# An antibody Fv against the PRC barrel of RimM

A lysine on a loop of the target met the starting antibody at a cluster of acidic side chains, a charged landmark beside a largely nonpolar surface. The target was the PRC barrel domain of ribosome maturation factor RimM from Blochmanniella floridana.

Target sequence: KDEYYWKDIIGCKIMTINGKCLGRVISIIDTKAHDILVVRSEEYGFTKYVDCLIPFILKKIIKDVDLIKNIVVVDWEIYK

Starting Fv: VH: QVQLVQSGAEVKKPGASVKVSCKAFGYNFLKYLTHWVRQAPGQGLEWVGWIIPEFGITNYAQKFQGRVTMTRDTSISTAYMELSRLRSDDTAVYYCARSDQYRLEADIWGQGTMVTVSS VL: DIQMTQSPSSVSASVGDRVTIACRASESLTNLLNWYQQRPGKAPQLLIYAVDDLESGVPSRFSGSGSGTDFTLTINSLQPEDFATYYCQQSPPPRITFGGGTKLEIK

This is the structural model for those sequences.
Amino acid sequence: KDEYYWKDIIGCKIMTINGKCLGRVISIIDTKAHDILVVRSEEYGFTKYVDCLIPFILKKIIKDVDLIKNIVVVDWEIYK
Amino acid sequence: QVQLVQSGAEVKKPGASVKVSCKAFGYNFLKYLTHWVRQAPGQGLEWVGWIIPEFGITNYAQKFQGRVTMTRDTSISTAYMELSRLRSDDTAVYYCARSDQYRLEADIWGQGTMVTVSS
Amino acid sequence: DIQMTQSPSSVSASVGDRVTIACRASESLTNLLNWYQQRPGKAPQLLIYAVDDLESGVPSRFSGSGSGTDFTLTINSLQPEDFATYYCQQSPPPRITFGGGTKLEIK
């Protein structure tokens, strides 16, 4: 069974299945149904950043969790 | 064209429930957040909550926990907000609004639905 | 929770005036701020996003600035259609927070 502590996920780099870095997990929203990763990216600019909401749904969205490298691989696209 | 079209005005008595609909046009409804924001007469904007339509995941402002339910029907690109145990101070215009999932800027707003709660 | 304080709560001005509206966040949890314009009887409309980026179709007489907890909206050469209420907004996850609004009235 794949179970993870929130403290181990916070700070992980989020990579898409296509190799794009979306940023790092800065916090987790605890909901009764699903946890939601708050992922901060600095792609927007040096003095600006954006926060992305990614549902933590194993297998469907979360494809791999590597706590040694601190990387989480997701099947996710950011829409503009 | 991108737009949100809401259901019509409602008049309710205290203690009743109201369900407001918000139909999305011209964009991928599943990939944007839908927010509900209300505005009492002469007052400012008050955020009620959001739903992620693809997964049905909701987040409500603490003030509305236990009284609000946000749902959606993905087959018709429609979001719903139901508010129960209505009180006179729930009288407001209720807006739905779209945002992206990272900046949470509300770039498209519905026309608003007036809900009047009177005895 | 972030509290957003707008000042002034209302302002009277004439066509052609320069108006500055302030927005202060109680904490610096996010460095992005949005501005909305709401004309009487209409839904709000996004005016400025990400502090200083104008939404498509917004006239260049509108500008935003600021950082940290202090932000401003400036309207240069006020036009009749600019008489409206203006709201600032930040989105420290998981919530959306609006300022109390600034009503801009014709003098």

All structures and binding effects were computed with a model rather than measured. Binder residues are marked HC (heavy chain) or LC (light chain), and unmarked residues belong to the target. Numbering is sequential along each chain and follows no antibody scheme. Each mutant was made from the template, the best design so far, and its mutations were carried forward only where stated.

At the start, HC F55 lay among P55, I57, K60, I61 and W76. The backbones of HC Q101 and HC Y102 hydrogen-bonded to a target strand at L53 and D51, while LC D52 and LC D53 formed salt bridges with the lysine, K48.

## The K48 loop and the target's C-terminus

With K to W at HC position 31 and A to W at LC position 50, predicted binding suffered greatly. HC K31 had rested against Y79, and the backbone of LC A50 had hydrogen-bonded to K48. The mutant could not be placed reliably, so crowding by the indoles remained a conjecture.

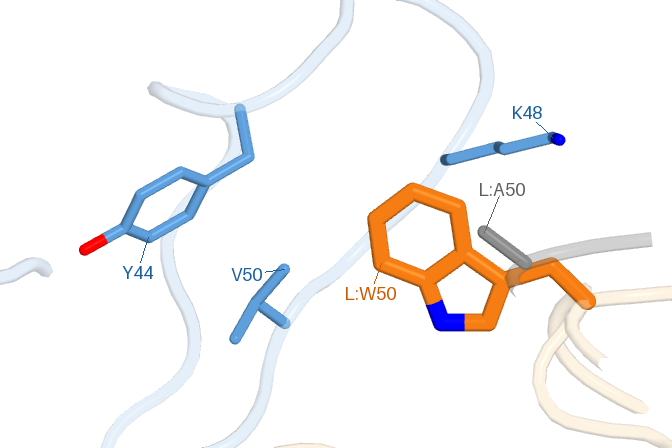
A to W at LC position 50, with the old side chain gray, the new one orange, and target Y44, K48 and V50 blue. Only one of the repeated predictions is pictured each time, with dashes for its possible hydrogen bonds; the text counts only contacts that most of the models share.

Under K to E at HC position 31 and Y to R at HC position 32, the modelled interface became far weaker. The original residues had lain against Y79 and K80, respectively. Arginine may have been repelled by K80, but no dependable structure emerged to show it.

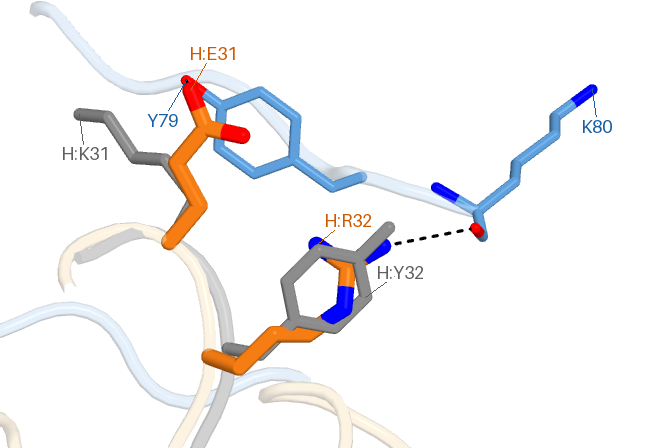
K to E at HC position 31 and Y to R at HC position 32, near Y79 and K80.

## The surface around P55 and its strand

The mutant with I to M at HC position 52 and T to E at LC position 30 was predicted to bind far more strongly than the template. HC I52 had only grazed I36, whereas methionine, flexible and unbranched, reached P55. LC E30 replaced a marginal contact with Y49 by a salt bridge to R40. Either gain could have outweighed the packing lost elsewhere, at W76, Y49 and V50. This mutant became the template.

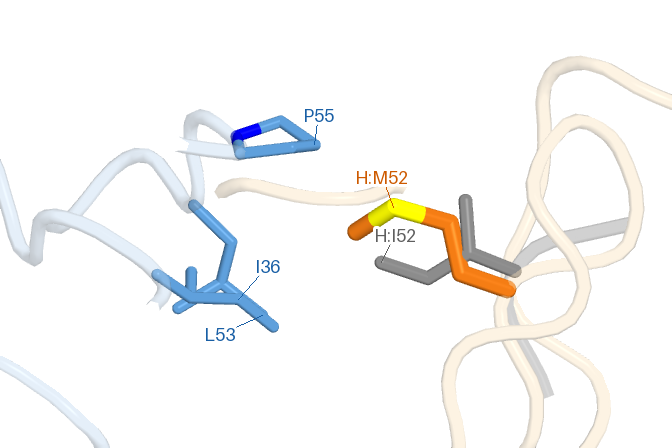
I to M at HC position 52, near I36, L53 and P55.

The computed verdict on M to E at HC position 52 and D to T at HC position 100 was much worse binding. HC M52 had touched P55, while HC D100 had no lasting target contact. No trustworthy arrangement was found, though a carboxylate would plausibly be costly on this nonpolar patch.

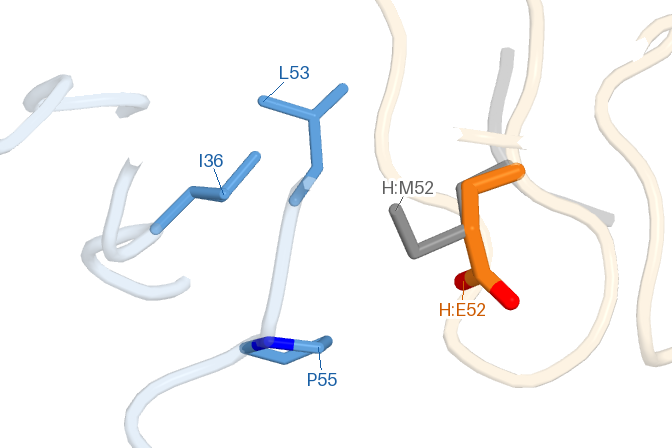
M to E at HC position 52, near I36, L53 and P55.

K to N at HC position 31 and F to Y at HC position 55 yielded a far looser predicted binder. Asparagine still met Y79, and tyrosine kept the phenylalanine's neighbors, including P55, I61 and W76. The contacts did not explain the loss.

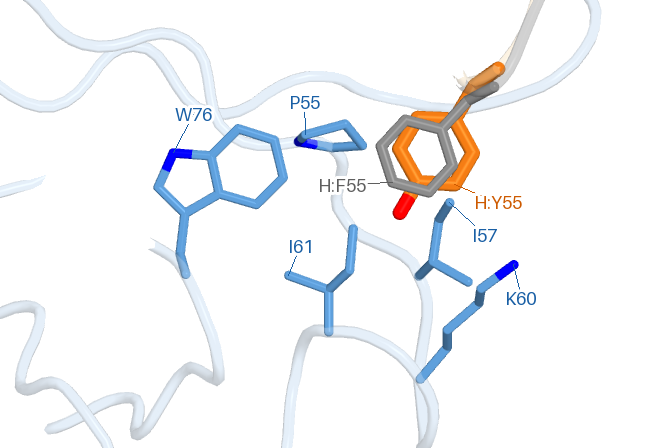
F to Y at HC position 55, among P55, I57, K60, I61 and W76.

With Y to W at HC position 32 and Y to L at HC position 102, predicted binding suffered. Tryptophan gave up K80 and only brushed Y79. Leucine preserved the tyrosine's contacts with V50, C52 and I78 and its backbone bond to D51, but neighboring HC Q101 lost its bond to L53, perhaps loosening the strand pairing.

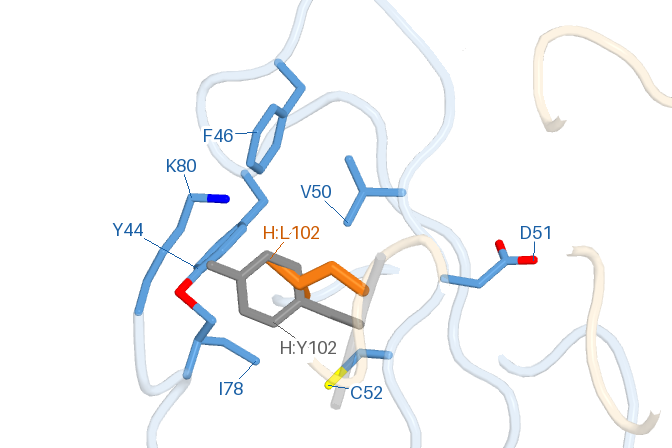
Y to L at HC position 102, near V50, D51, C52 and I78.

Under F to Y at HC position 55 and V to A at LC position 51, the modelled interface became weaker. Tyrosine again kept the same neighbors, and neither LC residue steadily touched the target. The recurrence suggested a cost for burying the added hydroxyl, although that mutation was never tested alone.

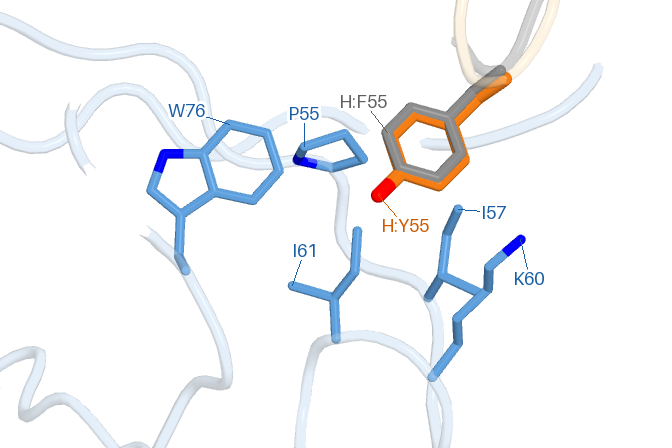
F to Y at HC position 55, beside P55, I57, K60, I61 and W76.

## The backbone from Y49 to L53

The mutant with N to Q at LC position 31 and A to D at LC position 50 was predicted to bind more weakly than the template. LC N31 had leaned on K48 and hydrogen-bonded to the Y49 backbone, but the longer glutamine held neither. LC D50 scarcely reached K48 despite its complementary charge, and the alanine's backbone bond was gone. HC Y102 also lost its bond to D51.

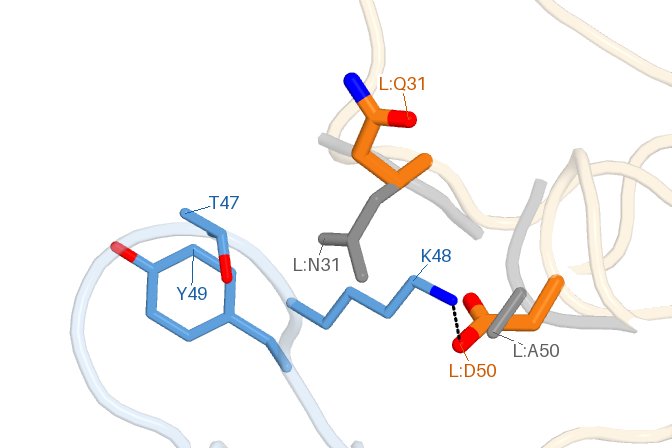
N to Q at LC position 31 and A to D at LC position 50, near T47, K48 and Y49.

The computed verdict on Y to E at HC position 32 and N to W at LC position 31 was much worse binding. Glutamate lost the tyrosine's contact with K80. Tryptophan lay against K48 and Y49 without the asparagine's hydrogen bond. The HC backbone bonds to D51 and L53 also vanished, suggesting that added bulk could not replace precise pairing.

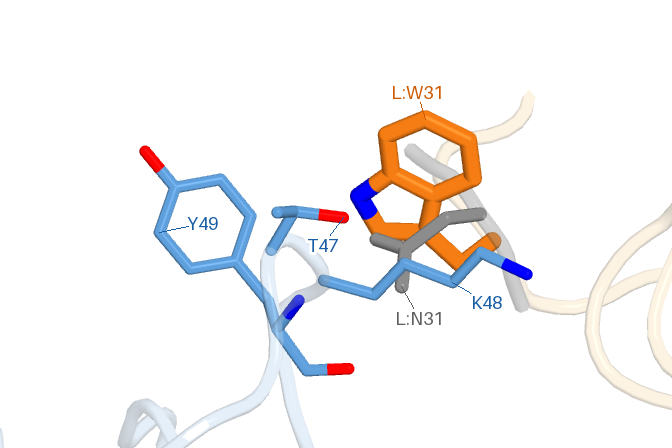
N to W at LC position 31, near T47, K48 and Y49.

T to A at HC position 58 and Q to Y at HC position 101 yielded a tighter predicted binder. HC position 58 only skimmed T31, before and after. HC Y101 kept the backbone bond to L53 and added packing against L53 and W76, while HC M52 gained I36 and L53 and HC W50 lost I36. An aromatic ring covering nonpolar surface seemed the likelier cause, though neither mutation was isolated. Both entered the template.

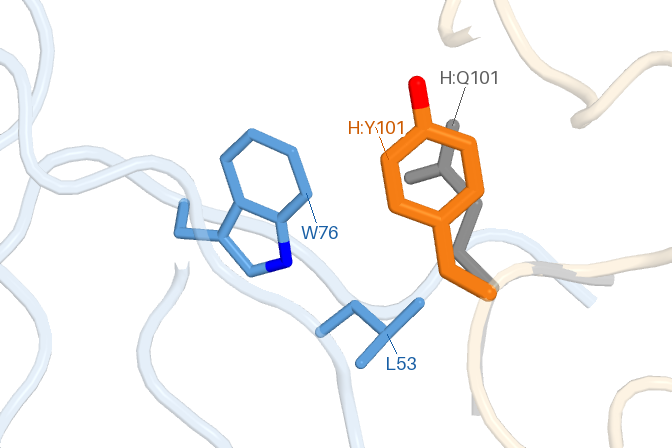
Q to Y at HC position 101, near L53 and W76.

## The nonpolar patches at I29 and I78

With Y to P at HC position 32 and P to W at LC position 94, predicted binding suffered greatly. HC P32 kept the contact with Y79 that tyrosine made in this template. LC W94 extended from I29 to S27 and V38, but LC P93 lost I29 and LC L32 lost D51. Adding one proline and removing another may have reshaped both loops.

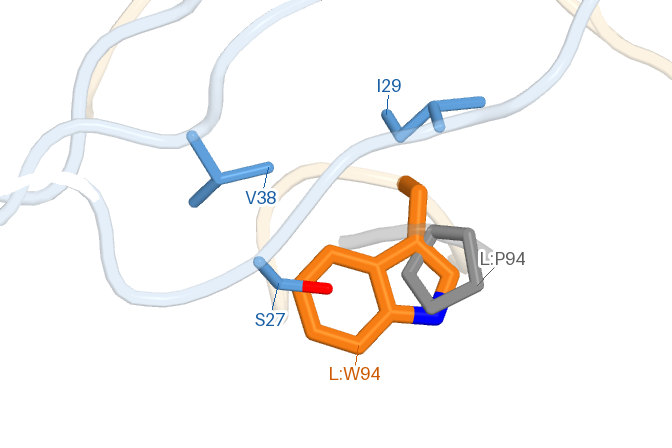
P to W at LC position 94, near S27, I29 and V38.

Under I to A at HC position 57 and Y to N at HC position 102, the modelled interface became weaker. Alanine retained T31 but lost H34, I36 and P55. HC Y102 had by then spanned F46, V50, C52, I78 and K80, whereas asparagine made only glancing contacts and lacked the D51 backbone bond. Both smaller residues probably left nonpolar surface uncovered.

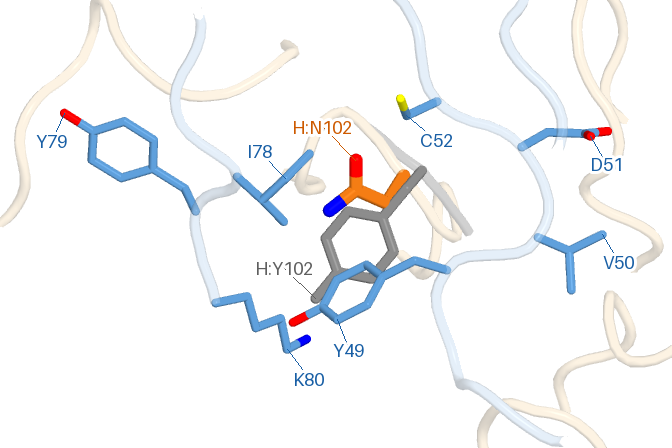
Y to N at HC position 102, near V50, D51, C52, I78 and K80.

The mutant with M to F at HC position 52 and Y to I at HC position 102 was predicted to bind far more weakly than the template. Phenylalanine kept P55 but lost I36 and L53. Isoleucine held only V50 and I78, without the D51 bond. Hydrophobicity apparently did not suffice without a matching shape.

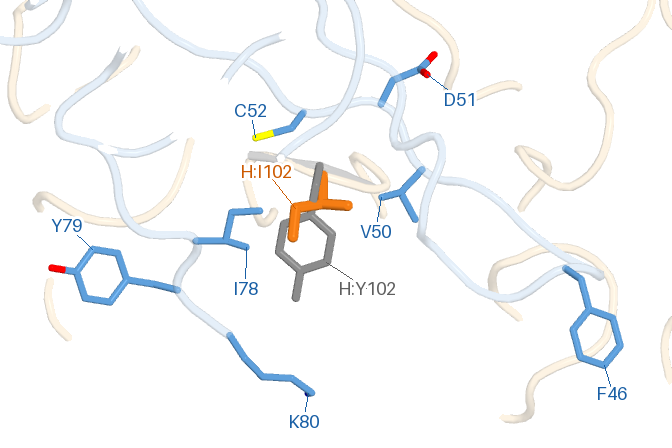
Y to I at HC position 102, near F46, V50, D51, C52 and I78.

## The polar contacts at K48 and D51

The computed verdict on N to D at LC position 31 and L to Y at LC position 32 was worse binding. Aspartate preserved the asparagine's contacts. Where leucine had simply touched D51, tyrosine also hydrogen-bonded to its side chain and backbone and reached Y49. HC Y102 lost its own bond to D51, however, and LC P93 left I29 and V38, apparently a poor exchange.

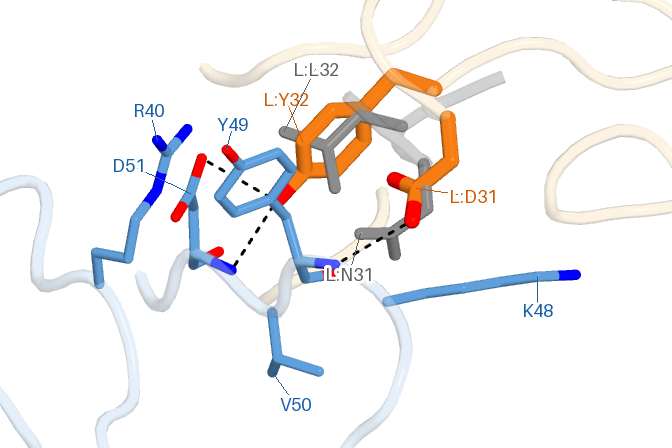
N to D at LC position 31 and L to Y at LC position 32, near K48, Y49 and D51.

Y to L at HC position 32 and D to N at LC position 53 yielded a looser predicted binder. Leucine kept Y79 and added K80, but neutral asparagine forfeited the salt bridge to K48. Hydrogen bonds to the Y49 and D51 backbones also disappeared, so the charge pair may have helped align the wider interface.

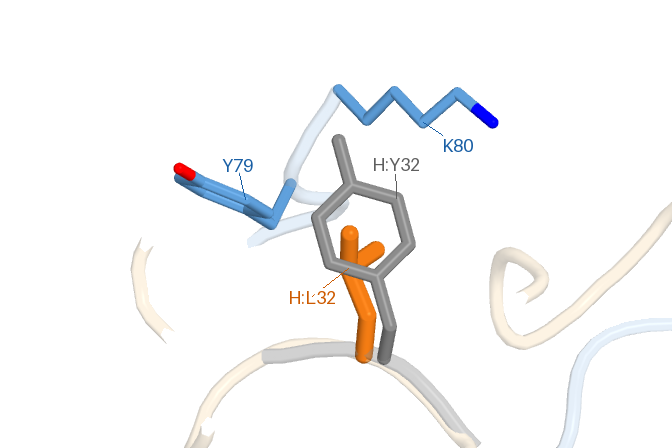
Y to L at HC position 32, near Y79 and K80.

With M to Y at HC position 52 and D to Y at LC position 52, predicted binding suffered greatly. Rigid rings replaced both the methionine fitted against I36, L53 and P55 and an aspartate paired with K48. The modelled complex was too uncertain to show what either ring did.

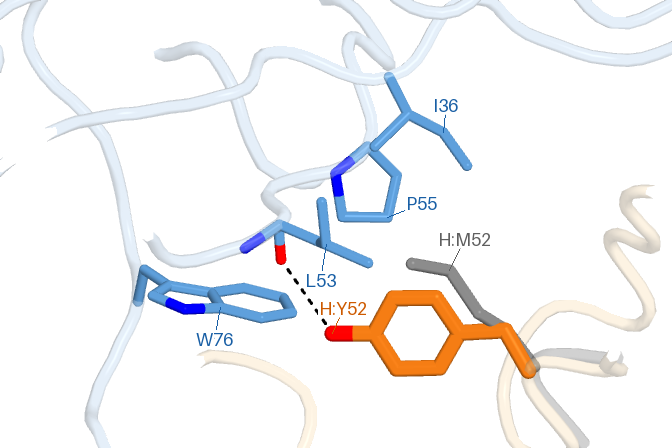
M to Y at HC position 52, near I36, L53, P55 and W76.

## The whole interface

The best design combined I to M at HC position 52, T to A at HC position 58, Q to Y at HC position 101 and T to E at LC position 30. Its interface was modelled with confidence, and its predicted binding was far better than that of the starting Fv.

Final Fv: VH: QVQLVQSGAEVKKPGASVKVSCKAFGYNFLKYLTHWVRQAPGQGLEWVGWIMPEFGIANYAQKFQGRVTMTRDTSISTAYMELSRLRSDDTAVYYCARSDYYRLEADIWGQGTMVTVSS VL: DIQMTQSPSSVSASVGDRVTIACRASESLENLLNWYQQRPGKAPQLLIYAVDDLESGVPSRFSGSGSGTDFTLTINSLQPEDFATYYCQQSPPPRITFGGGTKLEIK

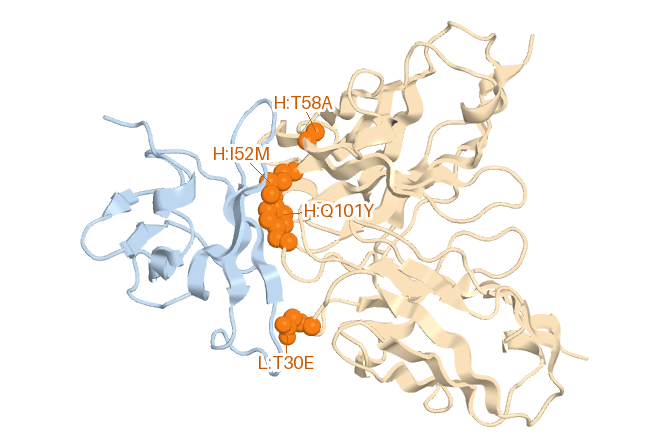
The final complex, with the target pale blue, the binder pale orange and side chains that differ from the start as orange spheres.

The predictions favored backbone pairing with D51 and L53, surrounded by well-fitted packing: tyrosines at HC positions 101 and 102, flexible methionine at HC 52, phenylalanine at HC 55, isoleucine at HC 57 and compact prolines at LC 93 and 94. At the edges they favored tyrosine at HC 32 beside Y79, carboxylates at LC 52 and 53 for K48, and a short hydrogen-bonding residue at LC 31 for the Y49 backbone. LC E30 ended against Y49 without its R40 salt bridge, leaving its role less certain.

Because mutations came in pairs, these individual preferences remained inferences. The predictions argued against charge or aromatic rings at HC 52, a hydroxyl at HC 55, smaller residues at HC 102, added bulk around K48, and new contacts gained at the expense of the backbone pairing.